# Design review: a minibinder against ChrR

The target is the transcription negative regulator ChrR from Gammaproteobacteria.

Target sequence: MLEQEALLARHQWEPLAEGVFIATLYASGEEGPRAALLHYLPGARVANHLHRGFEHILILHGSQQDGAVTYGVGDLVIHRPGTGHDILSVEGCIALGIWEKPVQF

Starting binder sequence: RDFRAFKKAMKLLEKPAKKASPGLGRAAKNLGRLLIKLAEAKDNGADDDVIEKIQAKILKALKDYYKAARDYVDNN

Predicted starting complex, target first:
Amino acid sequence: MLEQEALLARHQWEPLAEGVFIATLYASGEEGPRAALLHYLPGARVANHLHRGFEHILILHGSQQDGAVTYGVGDLVIHRPGTGHDILSVEGCIALGIWEKPVQF
Amino acid sequence: RDFRAFKKAMKLLEKPAKKASPGLGRAAKNLGRLLIKLAEAKDNGADDDVIEKIQAKILKALKDYYKAARDYVDNN
Repeated sequence: MLEQEALLARHQWEPLAEGVFIATLYASGEEGPRAALLHYLPGARVANHLHRGFEHILILHGSQQDGAVTYGVGDLVIHRPGTGHDILSVEGCIALGIWEKPVQF
Repeated sequence: RDFRAFKKAMKLLEKPAKKASPGLGRAAKNLGRLLIKLAEAKDNGADDDVIEKIQAKILKALKDYYKAARDYVDNN
């Protein structure tokens, strides 16, 4: 099991939404593909938003809820372009995000 | 050291990607490897040109990754 403190260390975290932070690992300009770590504090939400490209989310610690479905460590969530979802993390989580296009909001 | 946790985290991507398709699995493995390499180079104080070369490889790896992802979805 990966420890939360070890995963959070050494990165420059920036706010993405209330209780949600992002640390960019790589980005290709303002409109190209990118990879980042995401950190949801316990109880944090990201409201429904539309993805312009693929979004793949790998859970590294904790869990996320998308409706009735809960994703845990090692689960890879694939979000197709043109879809949107509300994400809740009751216990908090850390994830690797891989995006075809920048994420807004 | 926190780098060890980061390496392990980047390596976790391949297994679920491979379950979706062999092509996505291969792209995920390469992307994970390059993300580790970039972090290691930055930790070691590598020159800008070394960093830029790794970043160019990551760009290609990301393009390969979402191309494989699109191919899998489009064919199912």

All structures and effects on binding described here are computed predictions, not laboratory measurements.

## R70H

Built from the starting design, the R70H variant is predicted to bind neither more strongly nor more weakly. On binder helix 3, R70 lies against target F54 and forms a salt bridge with target E100. Histidine keeps the F54 contact and hydrogen-bonds to E100, so a full positive charge appears dispensable.

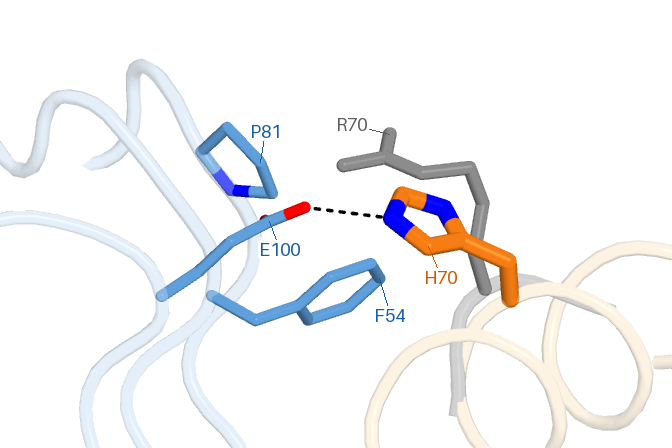
R70H, with the old side chain in gray, the new one in orange and target F54, P81 and E100 in blue. Throughout, dashed lines are the polar contacts of just the one model drawn; some don't hold up in repeat predictions, and the text doesn't count them.

## Y65Q

Y65Q does essentially nothing to predicted binding. Y65, on binder helix 3, hydrogen-bonds to target H56 and rests against both H56 and I98. Glutamine gives up I98 but preserves the H56 interactions, which may be the more important part, while binder A69 settles against target F54.

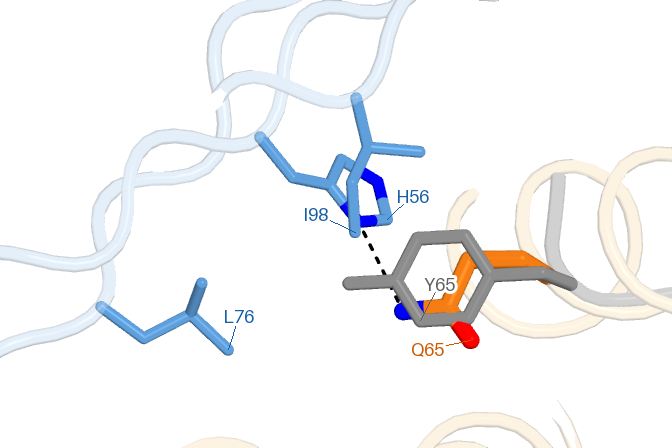
Y65Q beside target H56, L76 and I98.

## L13F

L13F is predicted to be neutral for binding. From binder helix 1, L13 meets a hydrophobic patch formed by target L58, L76 and I98. Phenylalanine also reaches target L96, but leucine apparently covers the patch well enough.

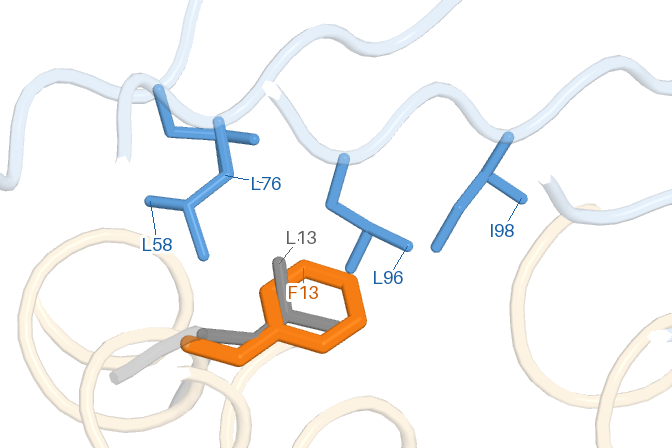
L13F among target L58, L76, L96 and I98.

## A69V

A69V leaves modelled binding about where it was. A69, on binder helix 3, only grazes target F54 and H56, whereas valine makes fuller contact with both. Binder F6 also gains target L37, and binder Y66 hydrogen-bonds to the backbone of target E100. These additions bring no evident advantage.

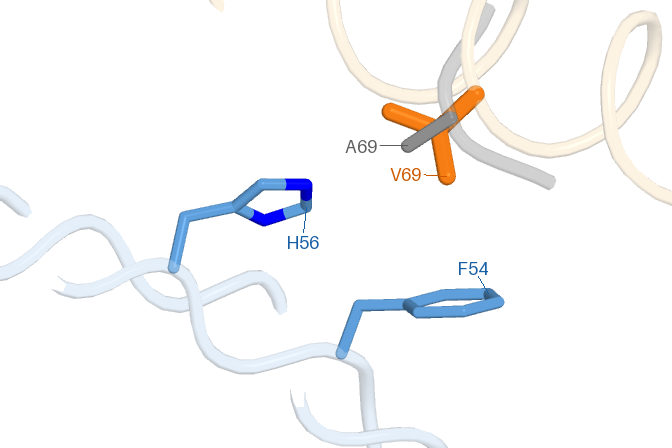
A69V next to target F54 and H56.

## F6Q

The F6Q variant is expected to bind about as well as the starting design, still the best so far. On binder helix 1, F6 sits against target H11 and L25. Glutamine instead hydrogen-bonds to H11 and the backbone of target A9. Elsewhere, binder L12 gains target L60 and G74, and binder Y72 gains target I78. The new contacts may offset the loss of the ring.

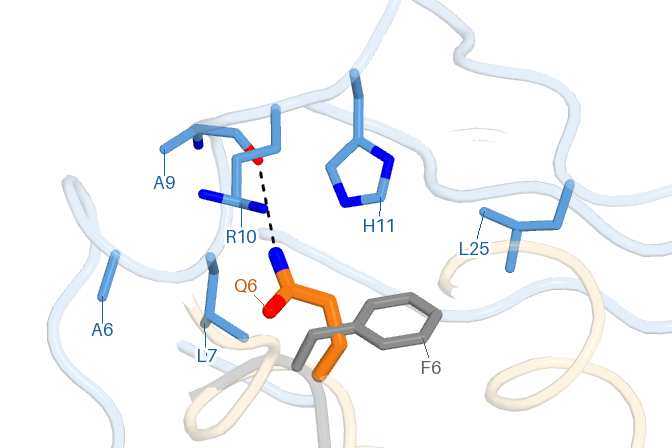
F6Q with nearby target residues, including A9, H11 and L25.

## M10F

M10F reduces predicted binding relative to the best design so far. M10, on binder helix 1, spans target L25 and L96. Phenylalanine retains only L96, although binder A5 picks up target L7. Flexible methionine probably follows this surface better than a rigid ring can.

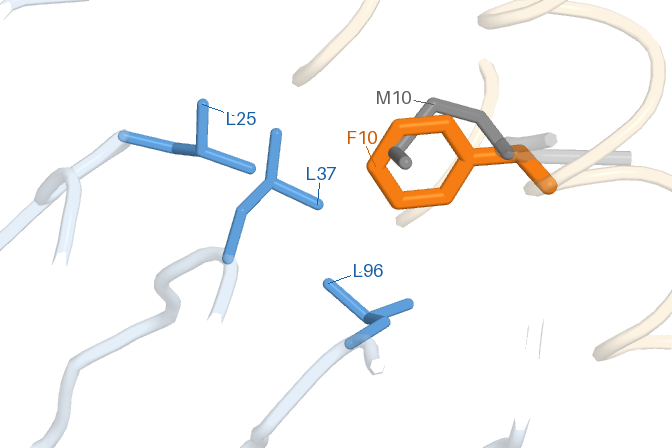
M10F facing target L25, L37 and L96.

## D43W

D43W is neutral for computed binding. D43, on binder helix 2, forms a salt bridge with target R10. Tryptophan replaces this with a backbone hydrogen bond to R10 and lies along target R10 and H11, apparently an even trade of charge pairing for surface coverage.

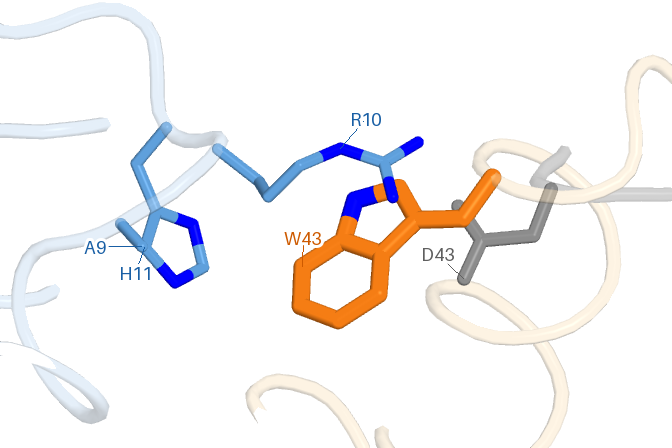
D43W near target A9, R10 and H11.

## I58Y

I58Y produces far weaker predicted binding. I58, on binder helix 3, leans on target Y26. With tyrosine, the binder cannot be placed reliably on the target, so its new contacts are unknown. The longer, polar-tipped side chain may simply not fit the space isoleucine fills.

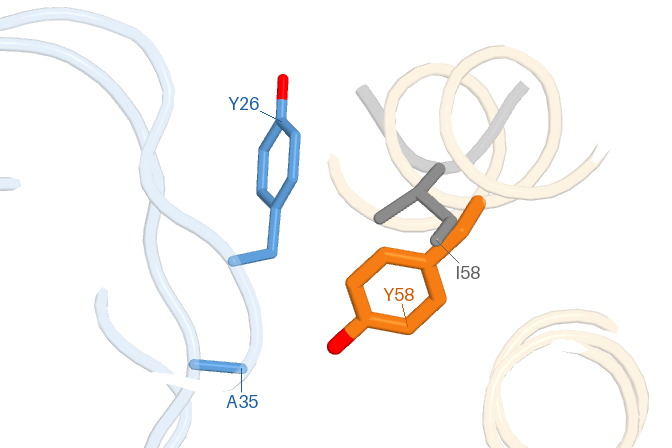
I58Y with target Y26 and A35.

## L35P

Made from the best design so far, the L35P variant is predicted to be much the weaker binder. Binder L35 touches target A35, and the proline variant has no trustworthy bound arrangement. Proline lacks the amide hydrogen needed for helical hydrogen bonding, so distortion of binder helix 2 is a likely cause.

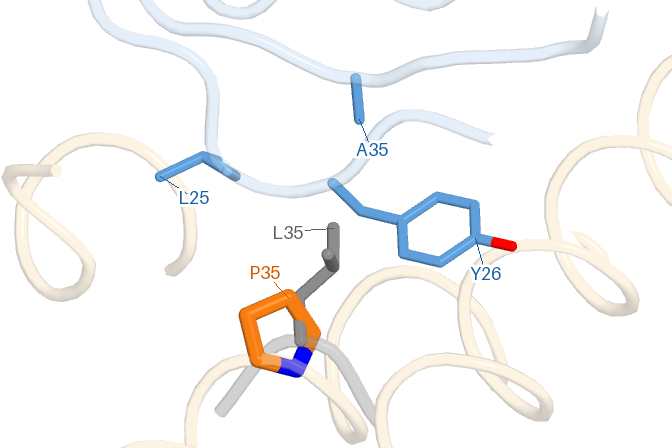
L35P overlaid on the earlier design's pose, with target L25, Y26 and A35.

## Y66F

Y66F improves predicted binding and is carried forward. On binder helix 3, Y66 contacts only target E100, whereas phenylalanine also engages target F54, I98 and W99. Removing the hydroxyl, which is costly to bury without a partner, plausibly lets the ring settle into this largely hydrophobic site.

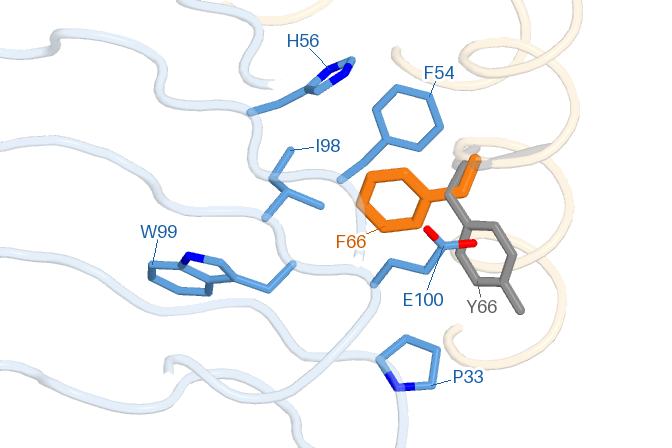
Y66F among target P33, F54, H56, I98, W99 and E100.

## M10F on the Y66F background

Added to the Y66F design, M10F is unfavorable for predicted binding. This time phenylalanine keeps both of methionine's partners, target L25 and L96, while binder L62 loses target R34. Losing L25 therefore cannot explain both M10F results, and a poorer fit of the ring is the more consistent inference.

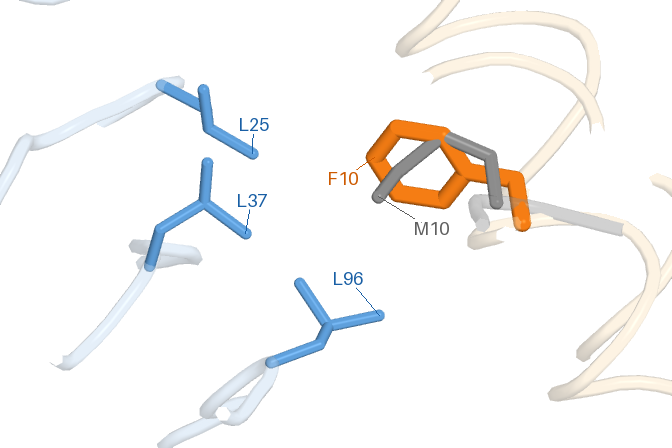
M10F beside target L25, L37 and L96.

## Q55V

Q55V yields essentially unaltered binding in the prediction. Either side chain reaches target Y26 from binder helix 3, suggesting that the amide is unnecessary. Binder F6 gains target L37, and binder L62 loses target R34 with no apparent net cost.

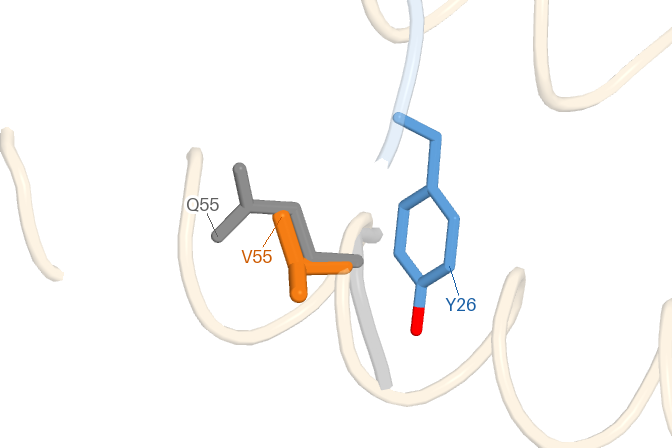
Q55V next to target Y26.

## D2H

The D2H variant is computed to be neither stronger nor weaker than its Y66F parent. D2, at the start of binder helix 1, skims target A6, A9 and R10. Histidine contacts them more fully, but the position may be too peripheral to matter.

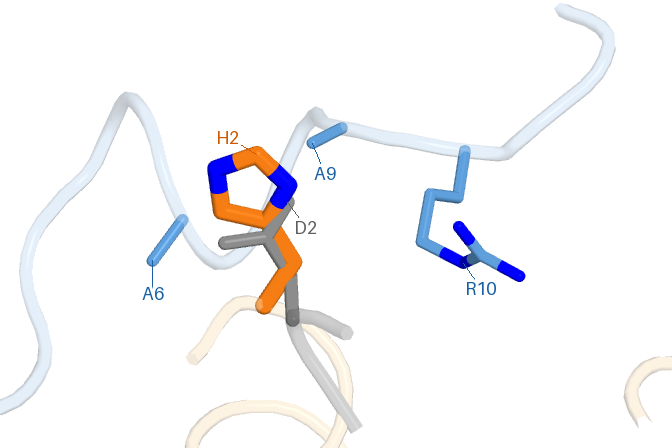
D2H near target A6, A9 and R10.

## A17I

A17I sharply reduces predicted binding. A17, on binder helix 1, makes only glancing contact with target L76. Isoleucine presses against L76, but binder L13 loses its own hold on that residue. Farther away, binder F6, L38 and F66 gain target L37, Y26 and H56 respectively, and binder L62 loses target R34. Such scattered changes suggest that the branched side chain shifts how the helices sit on the target.

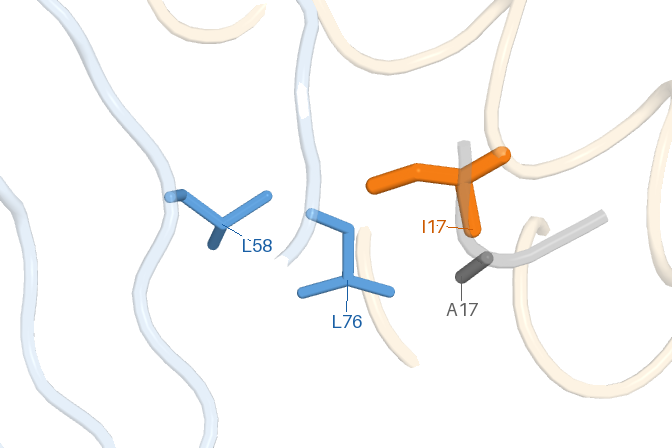
A17I facing target L58 and L76.

## D2Y

D2Y is expected to be neutral for binding. Tyrosine rests on target R10, replacing aspartate's light contact with target A6, A9 and R10. As with histidine, a ring at this end of the binder seems to add little.

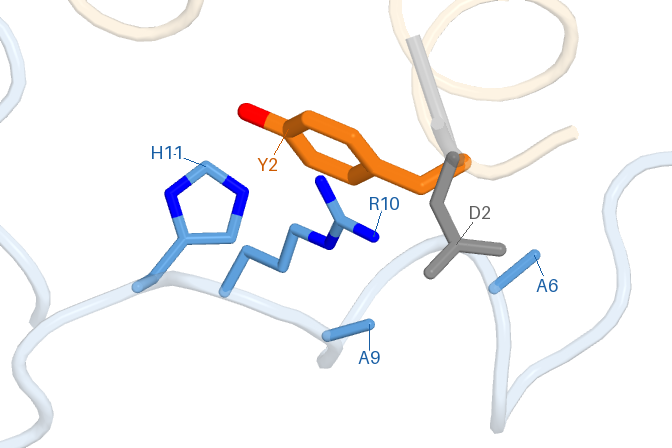
D2Y with target A6, A9, R10 and H11.

## A69S

A69S produces tighter predicted binding and joins Y66F in the best design so far. In the Y66F design, binder A69 already touches target F54. Serine keeps that contact and adds a hydrogen bond to target H56, while binder Y72 gains target I78 and binder L62 loses target R34. The small hydroxyl probably helps by giving the histidine a polar partner. Valine cannot do so, though it is tested only without Y66F.

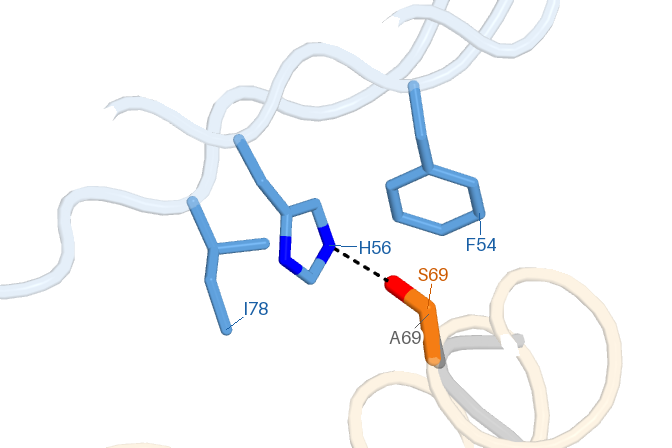
A69S beside target F54, H56 and I78.

## A20Y

Built from Y66F/A69S, the A20Y variant has about the same predicted affinity. A20, on binder helix 1, has no consistent target contact. Tyrosine reaches target L76 and I78 and hydrogen-bonds to the L76 backbone. However, binder A5, S69 and Y72 lose their packing with target A6, F54 and I78 respectively, which may cancel the gain.

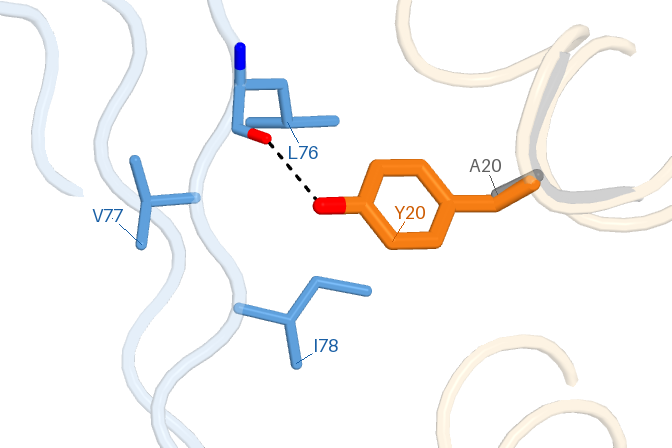
A20Y along target L76, V77 and I78.

## V73Y

V73Y lowers modelled binding relative to the best design so far. Near the end of binder helix 3, both valine and tyrosine contact target F54 and R80. With tyrosine, binder S69 loses F54 and binder Y72 loses target I78, so the larger ring may lift its neighbors away.

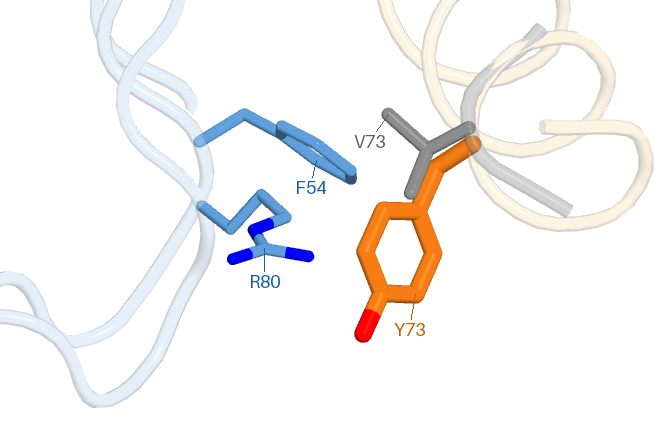
V73Y next to target F54 and R80.

## A9L

A9L is neutral for predicted binding and is not kept. Binder A9, on helix 1, touches target L60, and leucine extends to target L7 as well. Binder F6 also gains L7, and binder K8 forms a salt bridge with target E3. Meanwhile, binder A5, M10 and L12 lose target A6, L25 and L2 respectively. The helix appears to exchange one set of contacts for an equivalent one.

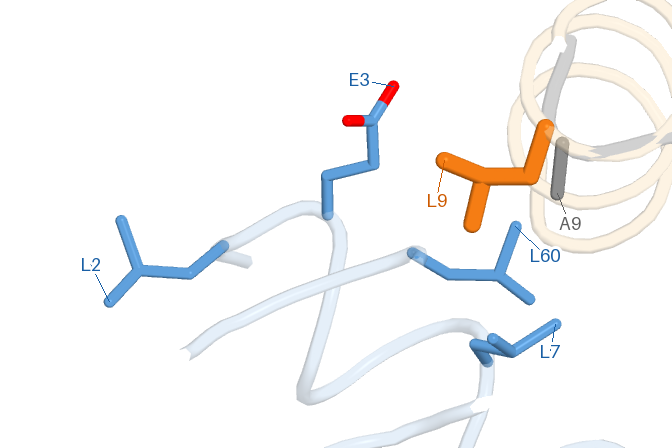
A9L among target L2, E3, L7 and L60.

## Y66F/A69S and what ChrR wants from a binder

The best design overall is Y66F/A69S, which has a confidently modelled interface and is predicted to bind far better than the starting design.

Final binder sequence: RDFRAFKKAMKLLEKPAKKASPGLGRAAKNLGRLLIKLAEAKDNGADDDVIEKIQAKILKALKDYFKASRDYVDNN

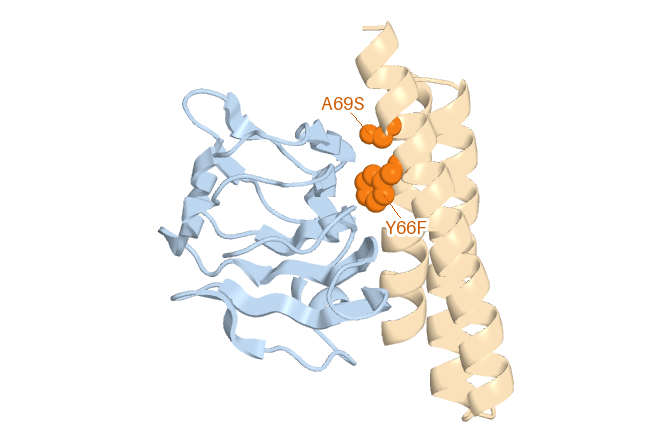
The final complex, with the target in pale blue, the binder in pale orange and the Y66F/A69S side chains as orange spheres.

The predictions favor a mostly hydrophobic interface carried by binder helices 1 and 3. On helix 3, they prefer phenylalanine at 66, against target F54, I98 and W99, and serine at 69, hydrogen-bonded to target H56. Binder positions 65 and 70 accept replacements that preserve their polar links to target H56 and E100. On helix 1, they favor flexible methionine at 10 for target L25 and L96, and leucine or phenylalanine at 13 for target L58, L76 and I98.

Binder positions 2, 6, 9, 20, 43 and 55 tolerate the mutations tried, without predicted benefit even where contacts are added. The predictions favor keeping alanine at binder position 17, leucine at 35, isoleucine at 58 and valine at 73. They argue against aromatic rings at 10 and 73, and most strongly against extra bulk at 17 and 58 or a proline at 35.